Target, a DUF3081 family protein: MDNKLTIKEFLRVFDCVRSSGKLLDNRYVLDEISAWHDYDGYTCWLGYKDVTVTLMFHGSLKIEFDKSSNYSDFTNQCLAMITANHSVKES

Starting nanobody (VHH): QVQLQESGGGLVQAGGSLRLSCAASGTIDRILESGWYRQAPGKEREFVATIVLDVMPKYADSVKGRFTISRDNAKNTVYLQMNSLKPEDTAVYYCAVDLDYDGEWDYWGQGTQVTVSS

The predicted pose of the binder on its target:
């Protein structure tokens, strides 16, 4: 099973959190996933517990976490969020 | 399928401004990247600007500081604000969208003419 988040999945979650989430301290939050970008918009982040995923300007992901179980939970939550939103909008 | 319609082109004097719009319609999944390209007669199509969702704008060196790309996610519309226009900006401007973020443009608009007179 591939547990690596793809850039497409990152962008779908990022968009979902920012369109449906609540704005708190310059970060949007939906289902414990936070989404934010720098003031110029060149770097974007997703956060979940100790997990931080960075989409860098050149189109690569940097994934940082301490506990692998948190990353596994994060990826499962991302997939659930994408699936729920895709099904609702596509039906 | 997605259909793209550009608008906002026209004739303007050097130093003037125009705002291009590109409205997306049809069966739309999420648009992950949007861009503007332009083509002058007898030249190859050239990159102008891109934006990922409504963030991470990128510009060709020839337009930095004069052009601003933006996107209204609620309306599926991408814009190009063009200020301090020069005669060399004269071209047909095309919008493009990428649904998959795979480095290839999935749909292109028909183009809108921008003519900048001196």
């Amino acid at each position: 099973m591939d547990n690596k988040l793809t850039i497409k999945e990152f962008l779908r979650v990022f968009d979902c959190v920012r369109s449906s989430g609540k704005l708190l301290d310059n970060r949007y939050v939906l289902d414990e996933i936070s989404a934010w970008h720098d003031y110029d918009g060149y770097t974007c982040w997703l956060g979940y517990k100790d997990v931080t995923v960075t989409l860098m300007f050149h189109g690569s992901l940097k994934i940082e976490f301490d506990k692998s179980s948190n990353y596994s939970d994060f990826t499962n939550q991302c997939l659930a969020m994408i699936t729920a939103n895709h099904s609702v909008k596509e039906s | 399928q997605v259909q793209l319609q550009e608008s906002g082109g026209g004739l303007v004097q050097a130093g003037g401004s125009l705002r291009l719009s590109c409205a997306a319609s049809g069966t739309i999944d999420r648009i992950l990247e949007s861009g503007w390209y332009r083509q002058a007669p007898g030249k190859e199509r050239e990159f102008v600007a891109t934006i990922v969702l409504d963030v991470m704008p990128k510009y060709a060196d020839s337009v930095k500081g004069r052009f601003t790309i933006s996107r209204d996610n609620a309306k599926n519309t991408v814009y190009l604000q063009m200020n301090s226009l020069k005669p060399e900006d004269t071209a047909v401007y095309y919008c493009a969208v990428d649904l998959d973020y795979d480095g290839e443009w999935d749909y292109w608009g028909q183009g809108t003419q921008v003519t900048v007179s001196s």

The site combined a helical face of the target, where I7, L11 and F14 lay among charged K8, D15 and R18, with strands and loops carrying H37, G41, Y42, C44, L55 and F57. The nanobody's CDR2 spanned both regions, while CDR1 and CDR3 met the helical face.

All structures and binding effects here were predicted; nothing was measured. Numbering is sequential along each chain, not by an antibody scheme, and every substitution is in the binder.

### Mutant 1: V55->Y, M56->S

In CDR2, V55 rested against target H37 and C44, while M56 contacted target Y42, L55 and F57 and made a backbone hydrogen bond with G41. With tyrosine and serine there, the mutant came out far behind in the prediction. It had no reliable pose; tyrosine may have crowded the site, or serine left a hydrophobic surface uncovered.

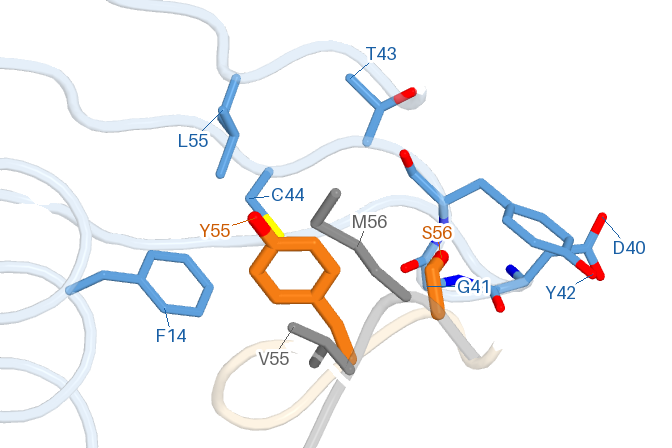
V55->Y and M56->S overlaid on the parent's pose near target G41, Y42 and C44, with old side chains gray, new ones orange and target residues blue. Only one of the repeated predictions is pictured each time, with dashes for its possible hydrogen bonds; some don't hold up in repeat predictions, and the text doesn't count them.

### Mutant 2: D100->N

D100 in CDR3 formed a salt bridge with target K8. Asparagine left the prediction about level, and the parent was retained. N100 hydrogen-bonded to K8, and binder L99 gained a backbone hydrogen bond to target R12, so the charge seemed dispensable.

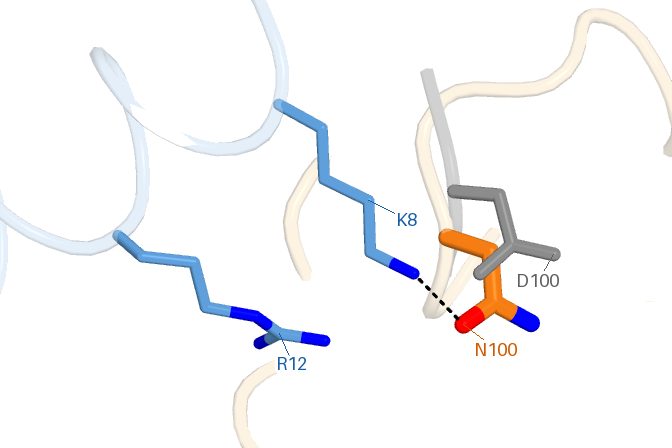
D100->N beside target K8 and R12.

### Mutant 3: R30->Y, V55->R

R30 in CDR1 paired with target D15, and V55 touched target H37 and C44. The prediction put this mutant far behind, with no trustworthy placement. Removing a salt bridge and putting a long cation in a small packing position were both plausible costs.

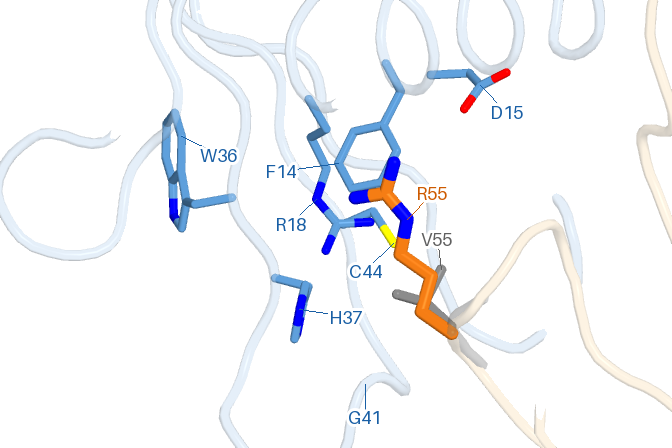
V55->R on the parent's pose, near target F14, R18 and H37.

### Mutant 4: P57->W, D100->N

P57 in CDR2 only grazed target D40, Y42 and F57, while D100 paired with target K8. This combination came out far ahead in the prediction and became the parent.

W57 lay against target D40 and G41 and took over the backbone hydrogen bond to G41 from binder M56. Binder T50 and V52 gained contact with target F57, and binder M56 with target T43, although V55 lost target C44. N100 packed against K8 and hydrogen-bonded to it. Since D100->N alone had changed little, tryptophan probably drove the gain, offering a broad ring and the backbone NH that proline lacks.

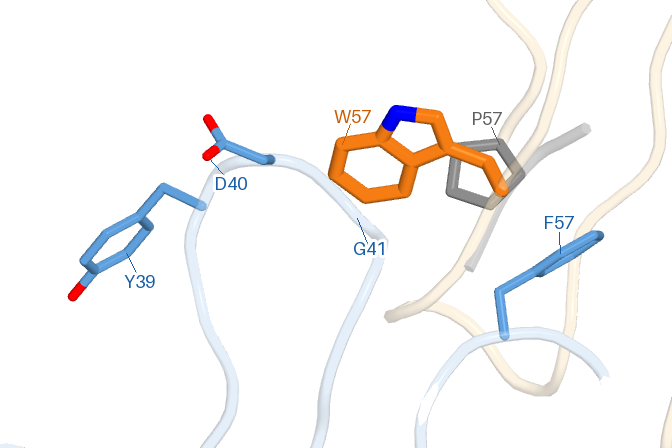
P57->W with target Y39, D40, G41 and F57.

### Mutant 5: L32->T, E33->D

In CDR1, L32 leaned on target K8 and L11, and E33 hydrogen-bonded to target H58. Shortening both left the mutant far behind the new parent in the prediction. No dependable pose emerged, but either shorter side chain might have failed to reach its partners.

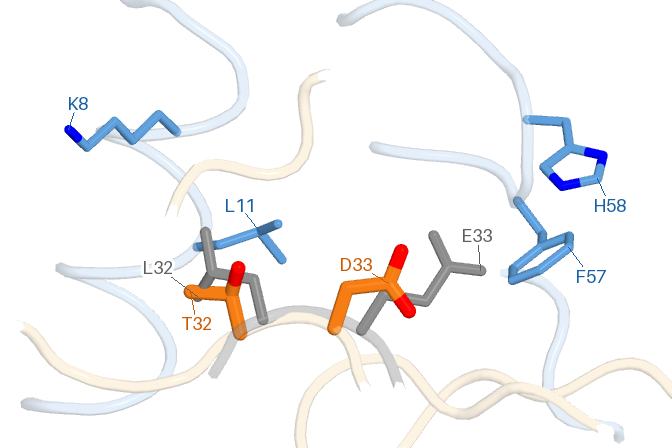
L32->T and E33->D with target K8, L11, F57 and H58.

### Mutant 6: V55->Q, N100->D

V55 now sat against target F14 and H37, and N100 against target K8. In the prediction the mutant fell far behind, its placement uncertain. Aspartate and asparagine had earlier been interchangeable at 100, which pointed to glutamine being too long or polar for the aromatic surface.

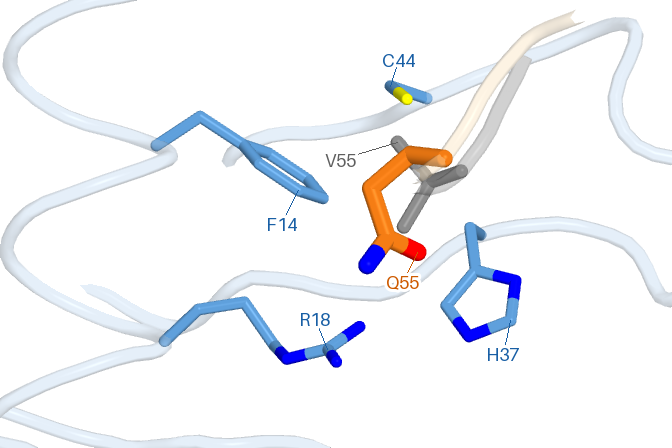
V55->Q among target F14, R18, H37 and C44.

### Mutant 7: D54->K, M56->E

D54 made a salt bridge with target R18, and binder M56 nestled among target G41 to C44, L55 and F57. The pair came out far behind in the prediction, without a credible pose. Lysine could have repelled R18, and burying glutamate in methionine's place would probably have been costly.

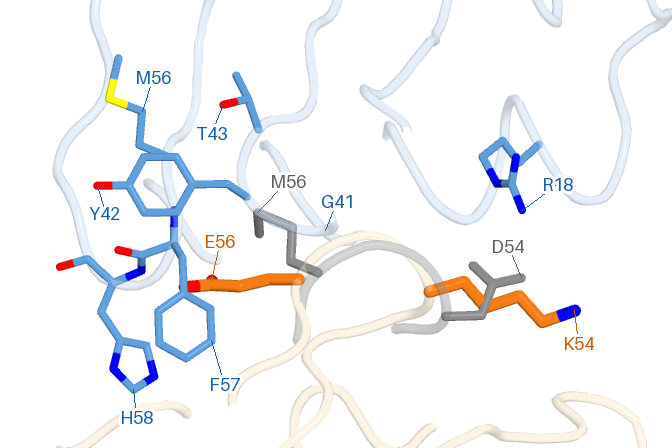
D54->K and M56->E on the parent's pose, near target R18, Y42 and F57.

### Mutant 8: L53->W, Y101->F

L53 in CDR2 touched target L11 and D15. Y101 in CDR3 contacted target I7, L11 and H58, hydrogen-bonding to the H58 backbone. The prediction placed the mutant far behind and could not settle its position. Tryptophan's bulk or the missing tyrosine hydroxyl may have been responsible.

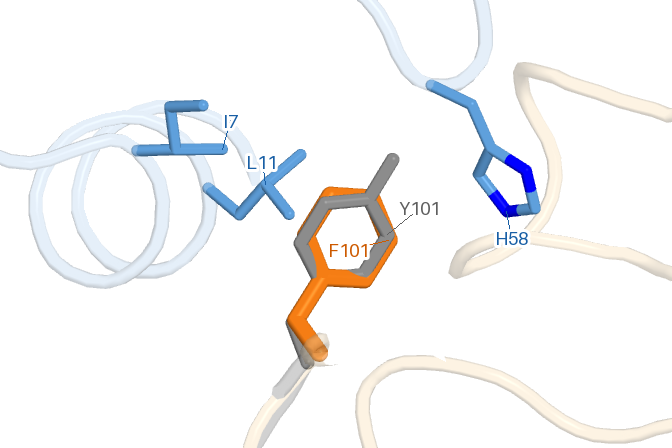
Y101->F on the parent's pose, with target I7, L11 and H58.

### Mutant 9: L53->K, V55->T

L53 lay against target L11 and D15, and V55 against target F14 and H37. Making both more polar put the mutant far behind in the prediction. Its contacts could not be read reliably, though weaker hydrophobic packing was a reasonable guess.

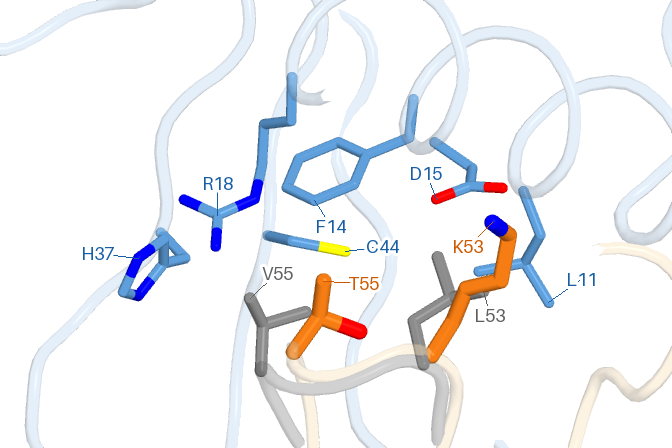
L53->K and V55->T on the parent's pose, near target L11, F14 and H37.

### Mutant 10: D54->E, K58->G

In CDR2, D54 paired with target R18, and K58 rested on target F57. The mutant came out ahead in the prediction, and both substitutions were carried forward. E54 kept the salt bridge and added packing against R18, despite approaching the like-charged target D15; G58 hardly reached F57. Glutamate's extra reach or glycine's flexibility may have helped, but neither was tested alone.

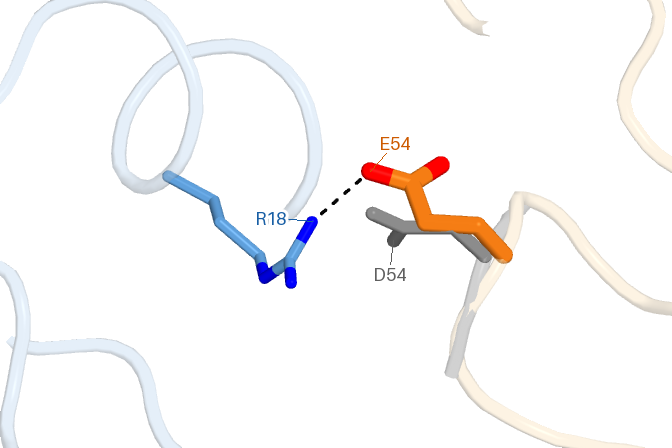
D54->E beside target R18.

### Mutant 11: R30->H

R30 lay against target D15 in a salt bridge. Histidine moved the design ahead in the prediction, making this the parent. H30 hydrogen-bonded to D15 and packed against both it and target R12. Binder D29 gained a hydrogen bond and packing with target H86, and binder M56 reached the target's own M56. A compact, largely neutral ring probably suited a spot beside R12 better than another arginine did.

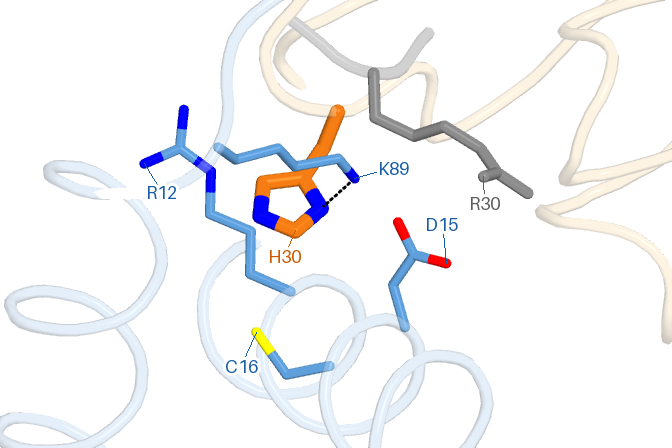
R30->H with target R12, D15, C16 and K89.

### Mutant 12: E33->Y

E33 packed against target H58 and hydrogen-bonded to it. With tyrosine, the design dropped far behind in the prediction. Y33 found no consistent partner, and other losses included binder H30's packing with target R12 and framework N73's hydrogen bond to target D15. The glutamate may have helped hold the wider interface in register.

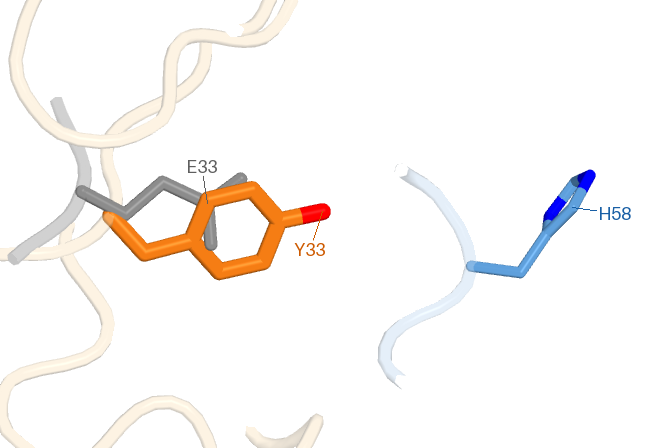
E33->Y and target H58.

### Mutant 13: L53->R

In this parent, L53 fitted against target L11, F14 and D15. Arginine came out far behind in the prediction, with no convincing pose. Any attraction to D15 apparently could not replace leucine's nonpolar packing.

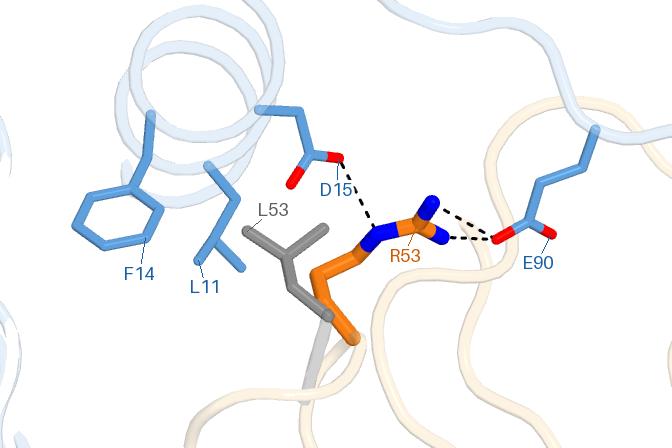
L53->R with target L11, F14, D15 and E90.

### Mutant 14: L53->Y

Tyrosine next replaced the leucine facing target L11, F14 and D15. This mutant also finished far behind in the prediction and lacked a reliable placement. Shape seemed to matter as well as hydrophobicity, since a long, flat ring cannot mimic a branched chain.

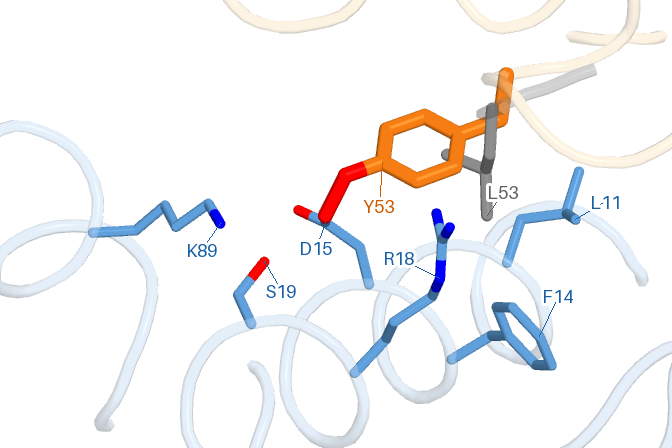
L53->Y near target L11, F14, D15 and R18.

### Mutant 15: L53->Q, N100->Q

Glutamine replaced both L53, against target L11, F14 and D15, and N100, against target K8. The predicted result was far behind the parent. Q53 touched L11 and hydrogen-bonded to its backbone but lost F14 and D15, while Q100 kept the K8 hydrogen bond without the packing. Binder D29 and L32 lost packing with target H86 and R12, respectively. Hydrogen bonds seemingly did not compensate for the looser fit.

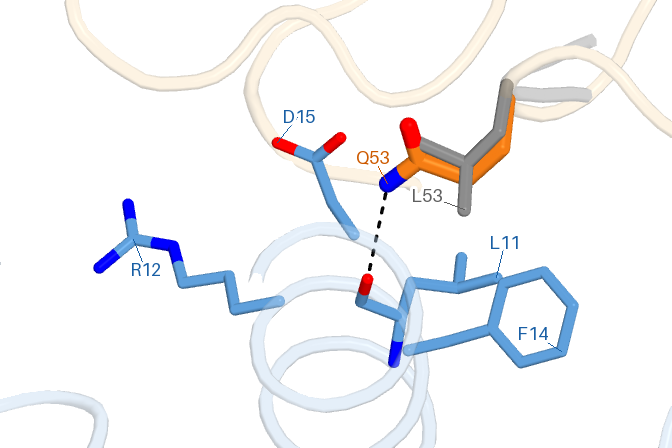
L53->Q with target L11, R12, F14 and D15.

### Mutant 16: E33->M

Methionine offered similar length without the carboxylate that E33 presented to target H58. It came out far behind in the prediction. M33 made no lasting contact, binder D29 lost target H86, and binder M56 lost target M56. Together with the tyrosine result, this suggested that the polar bond to H58 mattered.

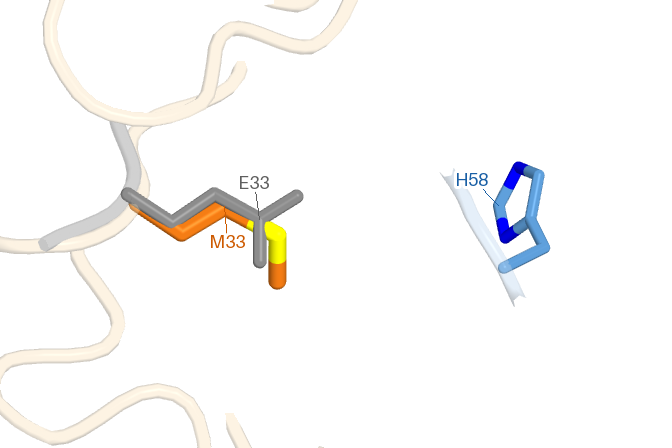
E33->M and target H58.

### Mutant 17: L32->N, G58->F

L32 covered target K8, L11 and R12, whereas G58 merely brushed target F57. The prediction left this mutant far behind, with its pose unresolved. Asparagine may have spoiled the nonpolar contact, or phenylalanine may have crowded the end of CDR2.

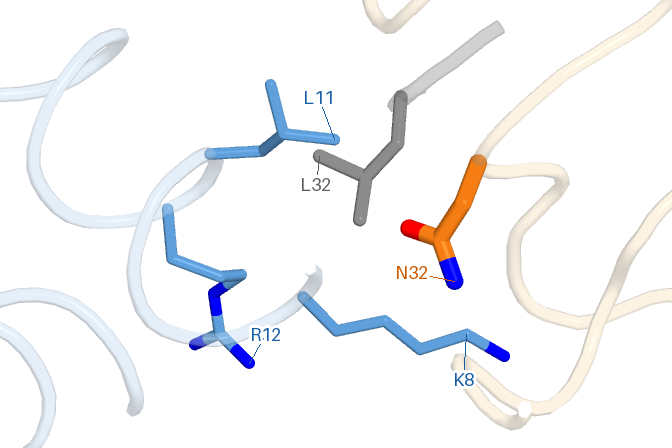
L32->N with target K8, L11 and R12.

### What the predictions favored

Mutant 11 was the best design, far ahead of the start in the prediction. It carried R30->H, D54->E, P57->W, K58->G and D100->N, and its interface was modelled with confidence.

Final sequence: QVQLQESGGGLVQAGGSLRLSCAASGTIDHILESGWYRQAPGKEREFVATIVLEVMWGYADSVKGRFTISRDNAKNTVYLQMNSLKPEDTAVYYCAVDLNYDGEWDYWGQGTQVTVSS

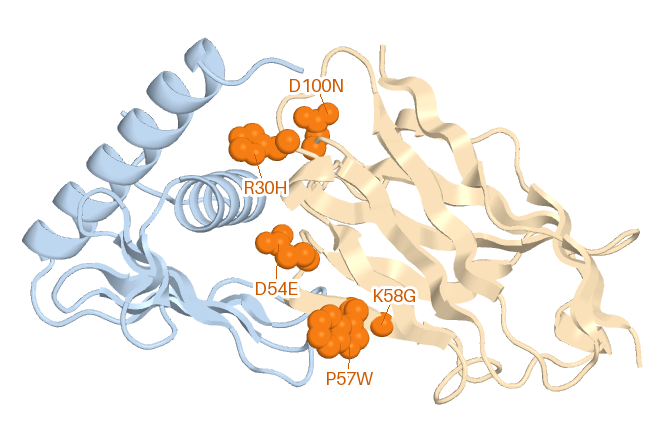
The final complex, with the target pale blue, the binder pale orange and side chains differing from the start as orange spheres.

The predictions favored a closely fitted, nonpolar CDR2: leucine at 53 against target L11 and F14, a small hydrophobe at 55 by target F14 and H37, and methionine at 56 among target Y42, L55 and F57. Tryptophan at 57, against target D40 and G41, accompanied the largest gain. Binder L32 and Y101 completed the packing around target L11, although they, like 55 and 56, were only changed alongside another position.

Around this core, the favored polar pairs were histidine at 30 with target D15, glutamate at 33 with target H58, an acid at 54 with target R18, and asparagine or aspartate at 100 with target K8. The clearest things to avoid were arginine or tyrosine at 53 and losing the glutamate at 33. Double mutants also argued, less directly, against polar or charged residues at 32, 55 and 56.